# Substitutions in a minibinder for a Knr4/Smi1-like protein

The starting design was an 88-residue helical minibinder modelled against a Knr4/Smi1-like domain-containing protein from Kitasatospora sp. CB01950.

Target sequence: MEEDVGMSGAEAFLERVRRAAADSEDLRDTITPGELEAVERQLGFPLHPFLAALYTTVGNGGFGPMDGLLRLCAPELTDQDGRTGLGTTLRFRAEAGSGRRWPADVLPILAWGCGMMACVDCRSADGTVLLYEPNANEGADTSAAWFVDSPSLADWLRTWLDRCGWYEDDQADLPVWSEVADRLR

Starting binder sequence: MKKIEEDSPDYERVKLIAYRLKRILKFGGLNSNKENVREALEEVEEFIKEFGEEGKEFILEYIEEKYSDEERIEAMKEVIENYEDYLQ

Backbone model:
Amino acid sequence: MEEDVGMSGAEAFLERVRRAAADSEDLRDTITPGELEAVERQLGFPLHPFLAALYTTVGNGGFGPMDGLLRLCAPELTDQDGRTGLGTTLRFRAEAGSGRRWPADVLPILAWGCGMMACVDCRSADGTVLLYEPNANEGADTSAAWFVDSPSLADWLRTWLDRCGWYEDDQADLPVWSEVADRLR
Amino acid sequence: MKKIEEDSPDYERVKLIAYRLKRILKFGGLNSNKENVREALEEVEEFIKEFGEEGKEFILEYIEEKYSDEERIEAMKEVIENYEDYLQ
Repeated sequence: MEEDVGMSGAEAFLERVRRAAADSEDLRDTITPGELEAVERQLGFPLHPFLAALYTTVGNGGFGPMDGLLRLCAPELTDQDGRTGLGTTLRFRAEAGSGRRWPADVLPILAWGCGMMACVDCRSADGTVLLYEPNANEGADTSAAWFVDSPSLADWLRTWLDRCGWYEDDQADLPVWSEVADRLR
Repeated sequence: MKKIEEDSPDYERVKLIAYRLKRILKFGGLNSNKENVREALEEVEEFIKEFGEEGKEFILEYIEEKYSDEERIEAMKEVIENYEDYLQ
């Protein structure tokens, strides 16, 4: 009882995520602060604090909708493998050419399949979750491929926890991510 | 035989099939990114091979119940009903 008095809304939500993740057969062990730091060094930006907390206190992927969040990193896999958030980011950066770029401070966190990904805007206040939809691309230009799925990573995860609504209603098209032009420079 | 319950992995497969088809049809259609389109159609094929015509009907009923844009519903249903034609 007294212990609950000190628990913030964010801490309580994280604990709810942790309990749900514990039921996942695919849950991975958490990463260490040193591993997180090494990943952030390679990315060139820090993870959003809530996303970092997920990886360090809940698990290195394997929880969440579908097949679960991508692992952030995997020492036994190459960084270019594309099976982790780090590796996928590095692969897309290596594929960048004239007009085809990966936006600054964005980390992929889940593969929807068919080339689509959920990504977190790590610069945003609330961990905005983006949809990368490559089928919207016009040639090498990726600026048309970015949409806002949820303004908040916590709200995005809540749809999974509540077992409702994590796929968009057919009537609700996702808004274009307005920051895309500034992030692709 | 096997029932598809709302909290089951097989129900999740149906949700993902519909979601992926909606996105593909919305942005580029079946002739856009051939690898992404083939992946989506192979998931339809695998599900229907596992569950038979009852599985196909379940996907169609799910789309009709959960989606509201009539033009999109009909486009998605046409792909589900004729997926074999698109795979070849």

All structures and binding changes described here were computed rather than measured.

The binder's first helix lay across the target's Met66, Trp112, Cys114, Met116 and Tyr167. At its far end, binder Arg23 and Lys26 formed salt bridges with target Glu133 and Asp173, respectively, and Phe27 in the following loop rested against the target's Glu133, Asn135, Ala136 and Phe147. From the second helix, binder Asn36 and Glu39 hydrogen-bonded to the backbone of target Cys114. A later binder loop and Arg72 in the fourth helix gathered around target Asp170.

Each mutant was compared with the parent sequence, meaning the best design up to that point.

## Mutant 1: N33H

With N33H introduced, the predicted affinity of the binder for the target held about steady. Asn33, in the loop before the binder's second helix, had only grazed target Asn135. Histidine lay against the target's Asn135 and Asn137 and hydrogen-bonded to the backbone of both, and of Pro134. These added contacts brought no clear benefit, and the parent sequence was retained.

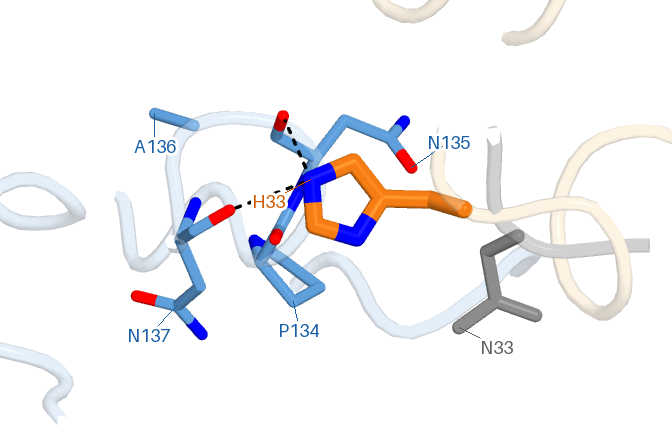
N33H beside target Pro134, Asn135 and Asn137, with the old side chain in gray, the new one in orange and target residues in blue. In every panel, a dashed line is a polar contact in that particular model; a bond that most other predictions lack is treated as absent in the text.

## Mutant 2: K26L

The modelled interaction of the K26L mutant kept roughly the strength of the parent sequence. Leucine could not replace the lysine's salt bridge to target Asp173 and made no lasting target contact, while binder Arg20 lost touch with target Met116. The salt bridge thus appeared dispensable in this background, perhaps because water competes well for charged groups. Lys26 stayed.

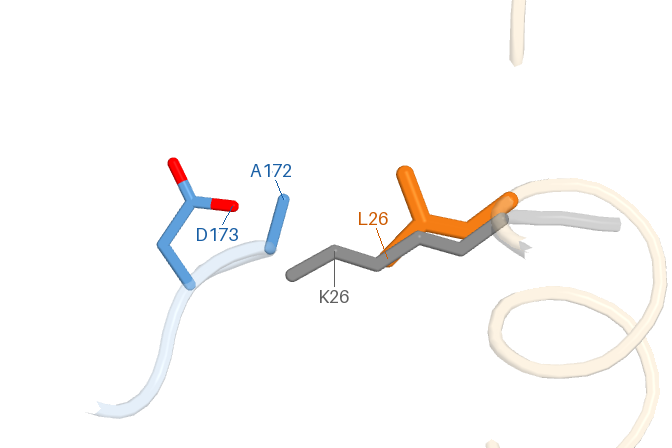
K26L near target Ala172 and Asp173.

## Mutant 3: Y67Q

Taken alone, the Y67Q mutant was predicted to bind about as tightly as the parent sequence. The binder's loop tyrosine had rested against target Asp170, whereas glutamine only brushed Asp169 and Asp170. Neighbouring binder Ser68 gained a hydrogen bond to Asp170, which may have offset the missing ring. The substitution was not kept.

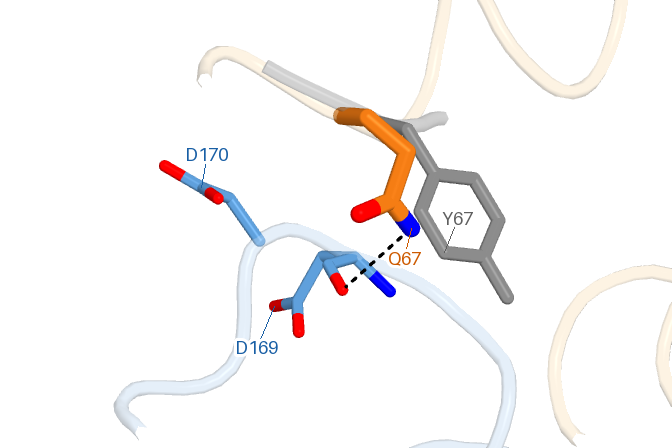
Y67Q beside target Asp169 and Asp170.

## Mutant 4: N36F

N36F, when placed in the parent sequence, seemed inconsequential for predicted binding. Binder Asn36 had hydrogen-bonded to target Asn135 and the Cys114 backbone. Phenylalanine gave up those bonds but spread its ring over the target's Cys114, Gly115, Pro134 and Asn135. Broader packing plausibly compensated for the lost polar contacts, and the parent sequence remained unchanged.

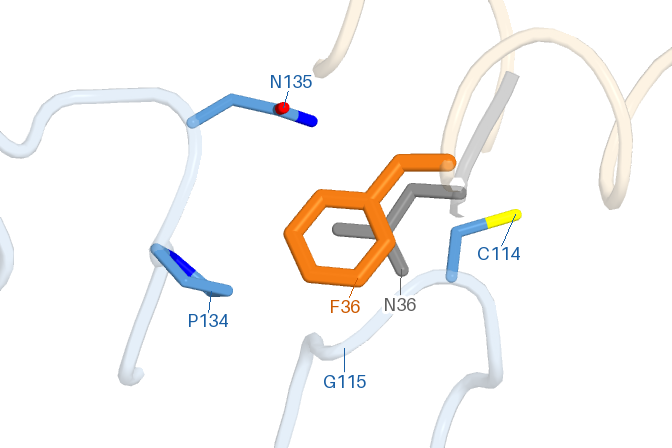
N36F among target Cys114, Gly115, Pro134 and Asn135.

## Mutant 5: R23K

R23K gave a binder predicted to be on par with the parent sequence. Like the arginine, lysine leaned on target Met116 from the first helix, but it formed no salt bridge with target Glu133. That ion pair apparently contributed little net benefit. Lysine was not adopted.

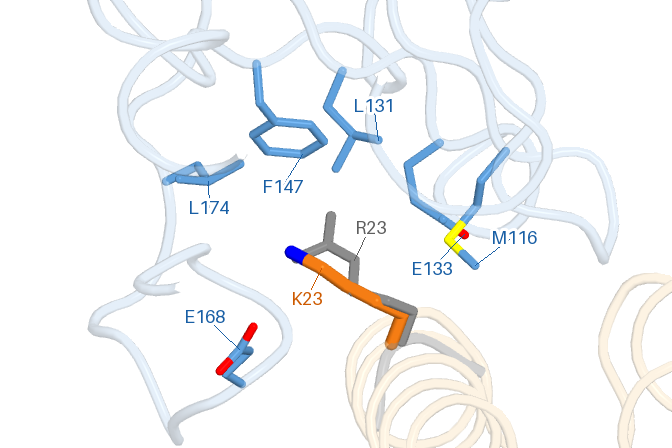
R23K with target Met116, Leu131, Glu133 and Phe147.

## Mutant 6: R23Q

With R23Q introduced, the computed affinity rose. Glutamine preserved the contact with target Met116 and exchanged the salt bridge to Glu133 for a hydrogen bond. Burying a charge beside a nonpolar residue costs favorable interactions with water, so a neutral amide that still engaged Glu133 may have suited the site better than either arginine or lysine. The R23Q mutant became the parent sequence.

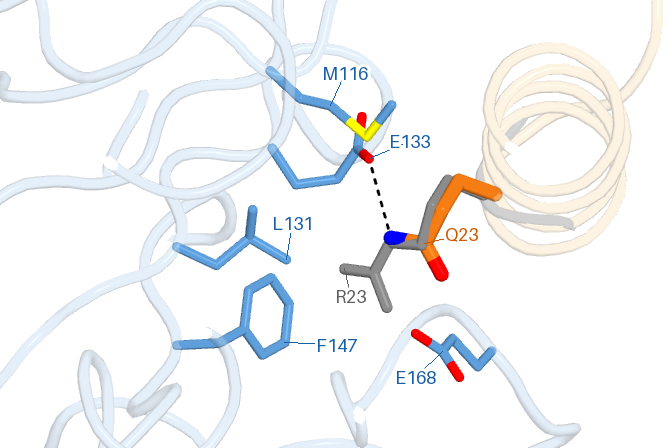
R23Q with target Met116, Leu131, Glu133 and Phe147.

## Mutant 7: R72V

In the model, the R72V mutant largely matched the binding strength of the parent sequence. Valine, short and uncharged, lost the arginine's salt bridge to target Asp170 and had no consistent contact of its own. Binder Tyr67 and Asp69 also let go of Asp170. The tolerance of these losses suggested that this patch was secondary. Arg72 was retained.

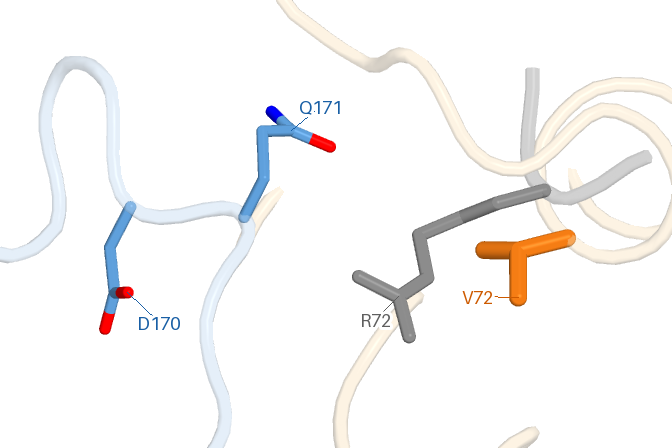
R72V near target Asp170 and Gln171.

## Mutant 8: S68T

By itself, S68T was expected to leave binding about as tight as in the parent sequence. Binder Ser68 had only a marginal contact with target Asp170 in this parent. Threonine hydrogen-bonded to it through both backbone and side chain. Adding contacts at Asp170 thus mattered as little as removing them had, and the substitution was set aside.

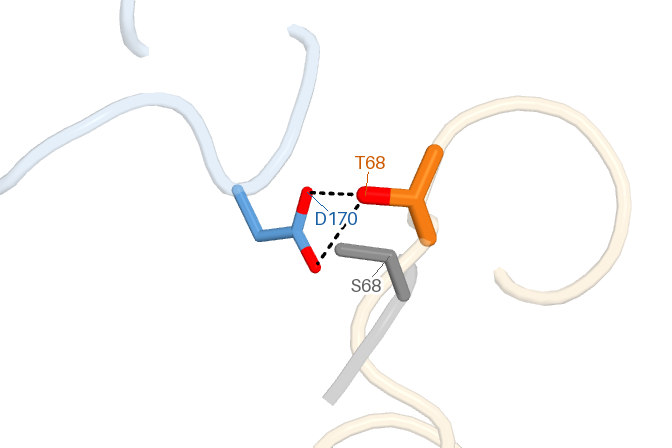
S68T beside target Asp170.

## Mutant 9: N33H

N33H, placed in a parent sequence that now carried R23Q, appeared favorable to predicted binding. Where asparagine had scarcely reached target Asn135, histidine again settled against Asn135 and Asn137 and hydrogen-bonded to their backbone. Its larger, polar ring can provide both packing and hydrogen bonding. The contacts resembled those of mutant 1, however, and did not explain why the benefit emerged only alongside Gln23. R23Q+N33H became the parent sequence.

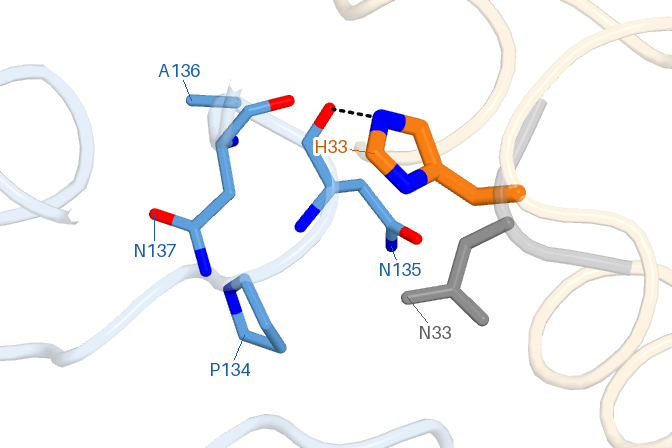
N33H beside target Pro134, Asn135, Ala136 and Asn137.

## Mutant 10: K26N

K26N yielded what was predicted to be a much poorer binder than the parent sequence. The salt bridge to target Asp173 became a hydrogen bond. Elsewhere, binder His33 gained contact with target Pro134, and binder Glu12 lost its hydrogen bond to target Tyr167.

Loss of charge alone was an incomplete explanation, since leucine had been tolerated here. Asparagine favors helices less than lysine or leucine does and may have unsettled the end of the first helix, although the two mutants also had different parents. Lys26 was kept.

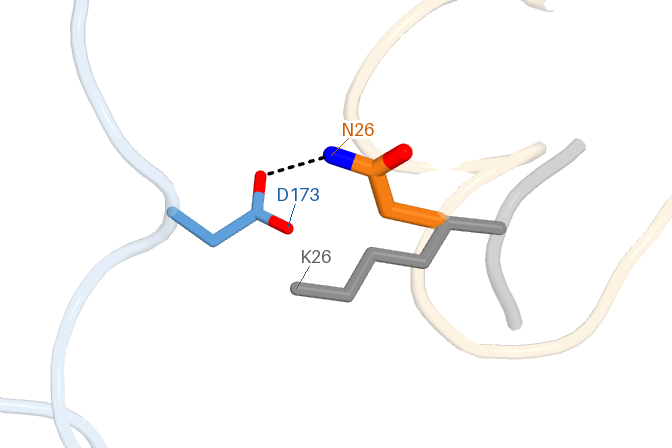
K26N beside target Asp173.

## Mutant 11: N36D

With N36D introduced, the predicted affinity fell sharply. Aspartate still touched target Cys114 but lost the hydrogen bonds to its backbone and to Asn135. Binder Phe27 also parted from target Phe147, and binder His33 lost its bond to the Asn135 backbone. A carboxylate lacks the amide's hydrogen-bond donor. Unlike the phenylalanine tolerated earlier, it offered no extra packing and probably placed a poorly satisfied charge at the interface. The substitution was rejected.

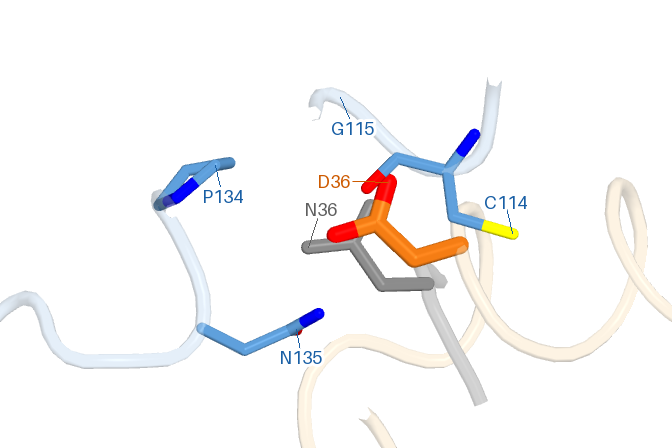
N36D among target Cys114, Gly115, Pro134 and Asn135.

## Mutant 12: R20Q

The modelled interaction of the R20Q mutant gained greatly in strength over the parent sequence. Glutamine, in the binder's first helix, kept the arginine's hydrogen bond to the target Trp112 backbone and its contact with Cys114, but no longer touched Met116. Adjacent binder Tyr19 gained contacts with target Met66 and Trp112, including a hydrogen bond to the Trp112 backbone, while binder Glu12 and Leu16 lost theirs with target Tyr167.

The smaller, neutral side chain may have allowed the helix to seat Tyr19 more closely on this nonpolar surface. R20Q+R23Q+N33H became the parent sequence.

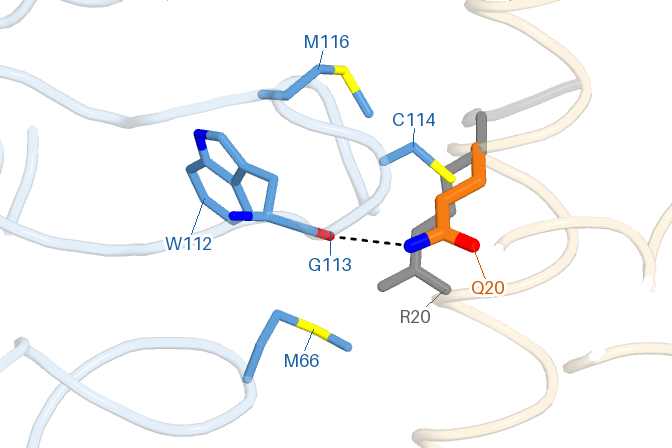
R20Q with target Met66, Trp112, Cys114 and Met116.

## Mutant 13: E39D

The E39D mutant was expected to bind far less tightly than the parent sequence. Binder Glu39 had touched target Cys114 and hydrogen-bonded to its backbone. Aspartate, with the same charge but one methylene fewer, made no stable contact, which pointed to a need for reach. Binder Gln20 picked up target Met116, but binder Tyr19 lost its Met66 contact and its bond to the Trp112 backbone, and binder Lys22 lost its bond to the target Trp166 backbone. Glu39 remained.

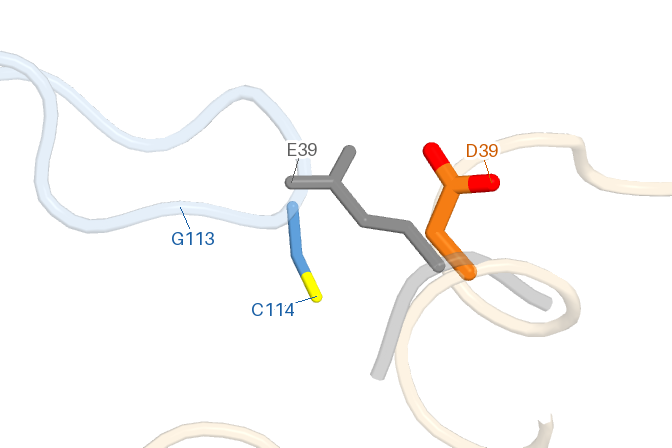
E39D near target Gly113 and Cys114.

## Mutant 14: I73V

I73V, when placed in the parent sequence, seemed strongly unfavorable to predicted binding. Neither side chain at this position in the fourth helix made a persistent target contact, and the only loss seen was the backbone hydrogen bond from binder Ser68 to target Asp170. The contacts did not account for so large an effect, though removing a methyl group may have loosened the binder's own packing. Ile73 was kept.

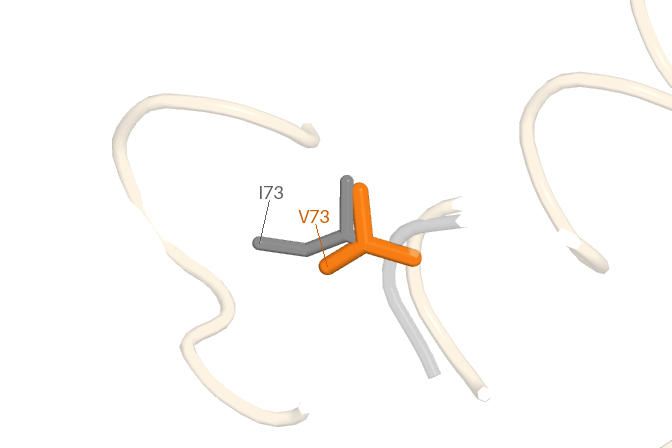
I73V, with no target residue close enough to be drawn.

## Mutant 15: K34L

K34L gave a binder predicted to be far weaker than the parent sequence. Neither lysine nor leucine at this loop position held a target contact, yet the interface shifted. Binder Lys15, Gln20 and Tyr62 gained contacts with target Tyr167, Met116 and Glu168, respectively, while binder Tyr19 and Lys22 suffered the same losses as in E39D. A nonpolar residue may have altered the loop and, indirectly, the seating of the first helix. The substitution was discarded.

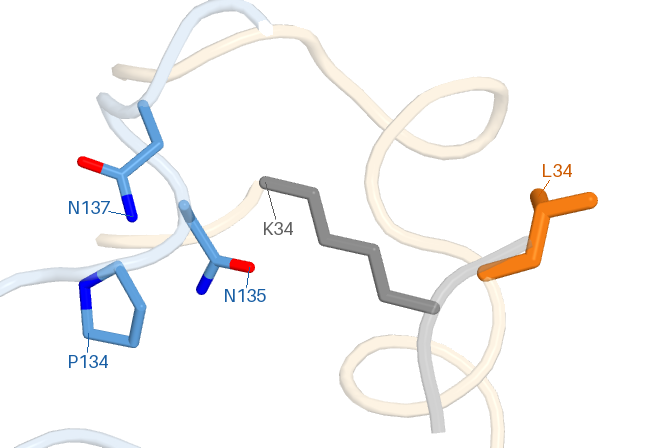
K34L near target Pro134, Asn135 and Asn137.

## The final design: R20Q+R23Q+N33H

The best design overall carried R20Q+R23Q+N33H. It was predicted to bind far better than the starting design, and its interface was modelled with confidence.

Final binder sequence: MKKIEEDSPDYERVKLIAYQLKQILKFGGLNSHKENVREALEEVEEFIKEFGEEGKEFILEYIEEKYSDEERIEAMKEVIENYEDYLQ

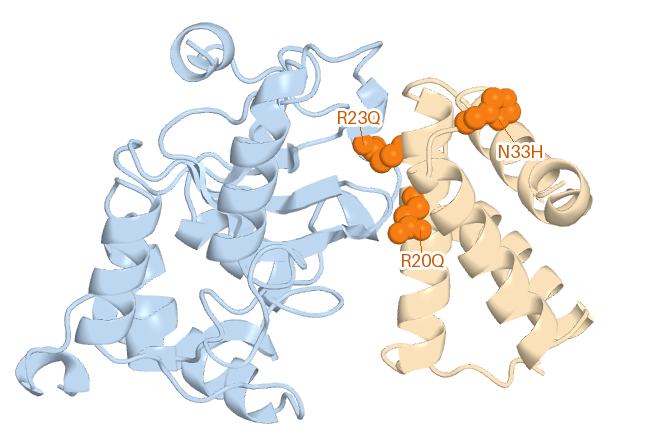
The final complex, with the target in pale blue, the binder in pale orange and the side chains of R20Q+R23Q+N33H as orange spheres.

## What the target wants from a binder

The predictions favored an interface centered on the binder's first helix. Its aromatic Tyr19 covered target Met66, Trp112, Met116, Trp166 and Tyr167, and nearby Phe27 reached target Phe147, although neither binder residue was varied. At binder positions 20 and 23, neutral glutamine was preferred to arginine and still supplied hydrogen bonds to the target's Trp112 backbone and Glu133.

Around target Cys114 and Asn135, the predictions favored the reach of glutamate at binder position 39 and an uncharged residue, asparagine or phenylalanine, at 36. Histidine at 33 helped once Gln23 was present, though its contacts were not evident in the final model. Changes to the contacts with target Asp170 made little difference at binder positions 67, 68 and 72.

The substitutions to avoid in the binder were aspartate at 36 or 39, asparagine at 26, leucine at 34 and valine at 73. The last two showed that predicted binding could also depend on residues with no lasting contact with the target.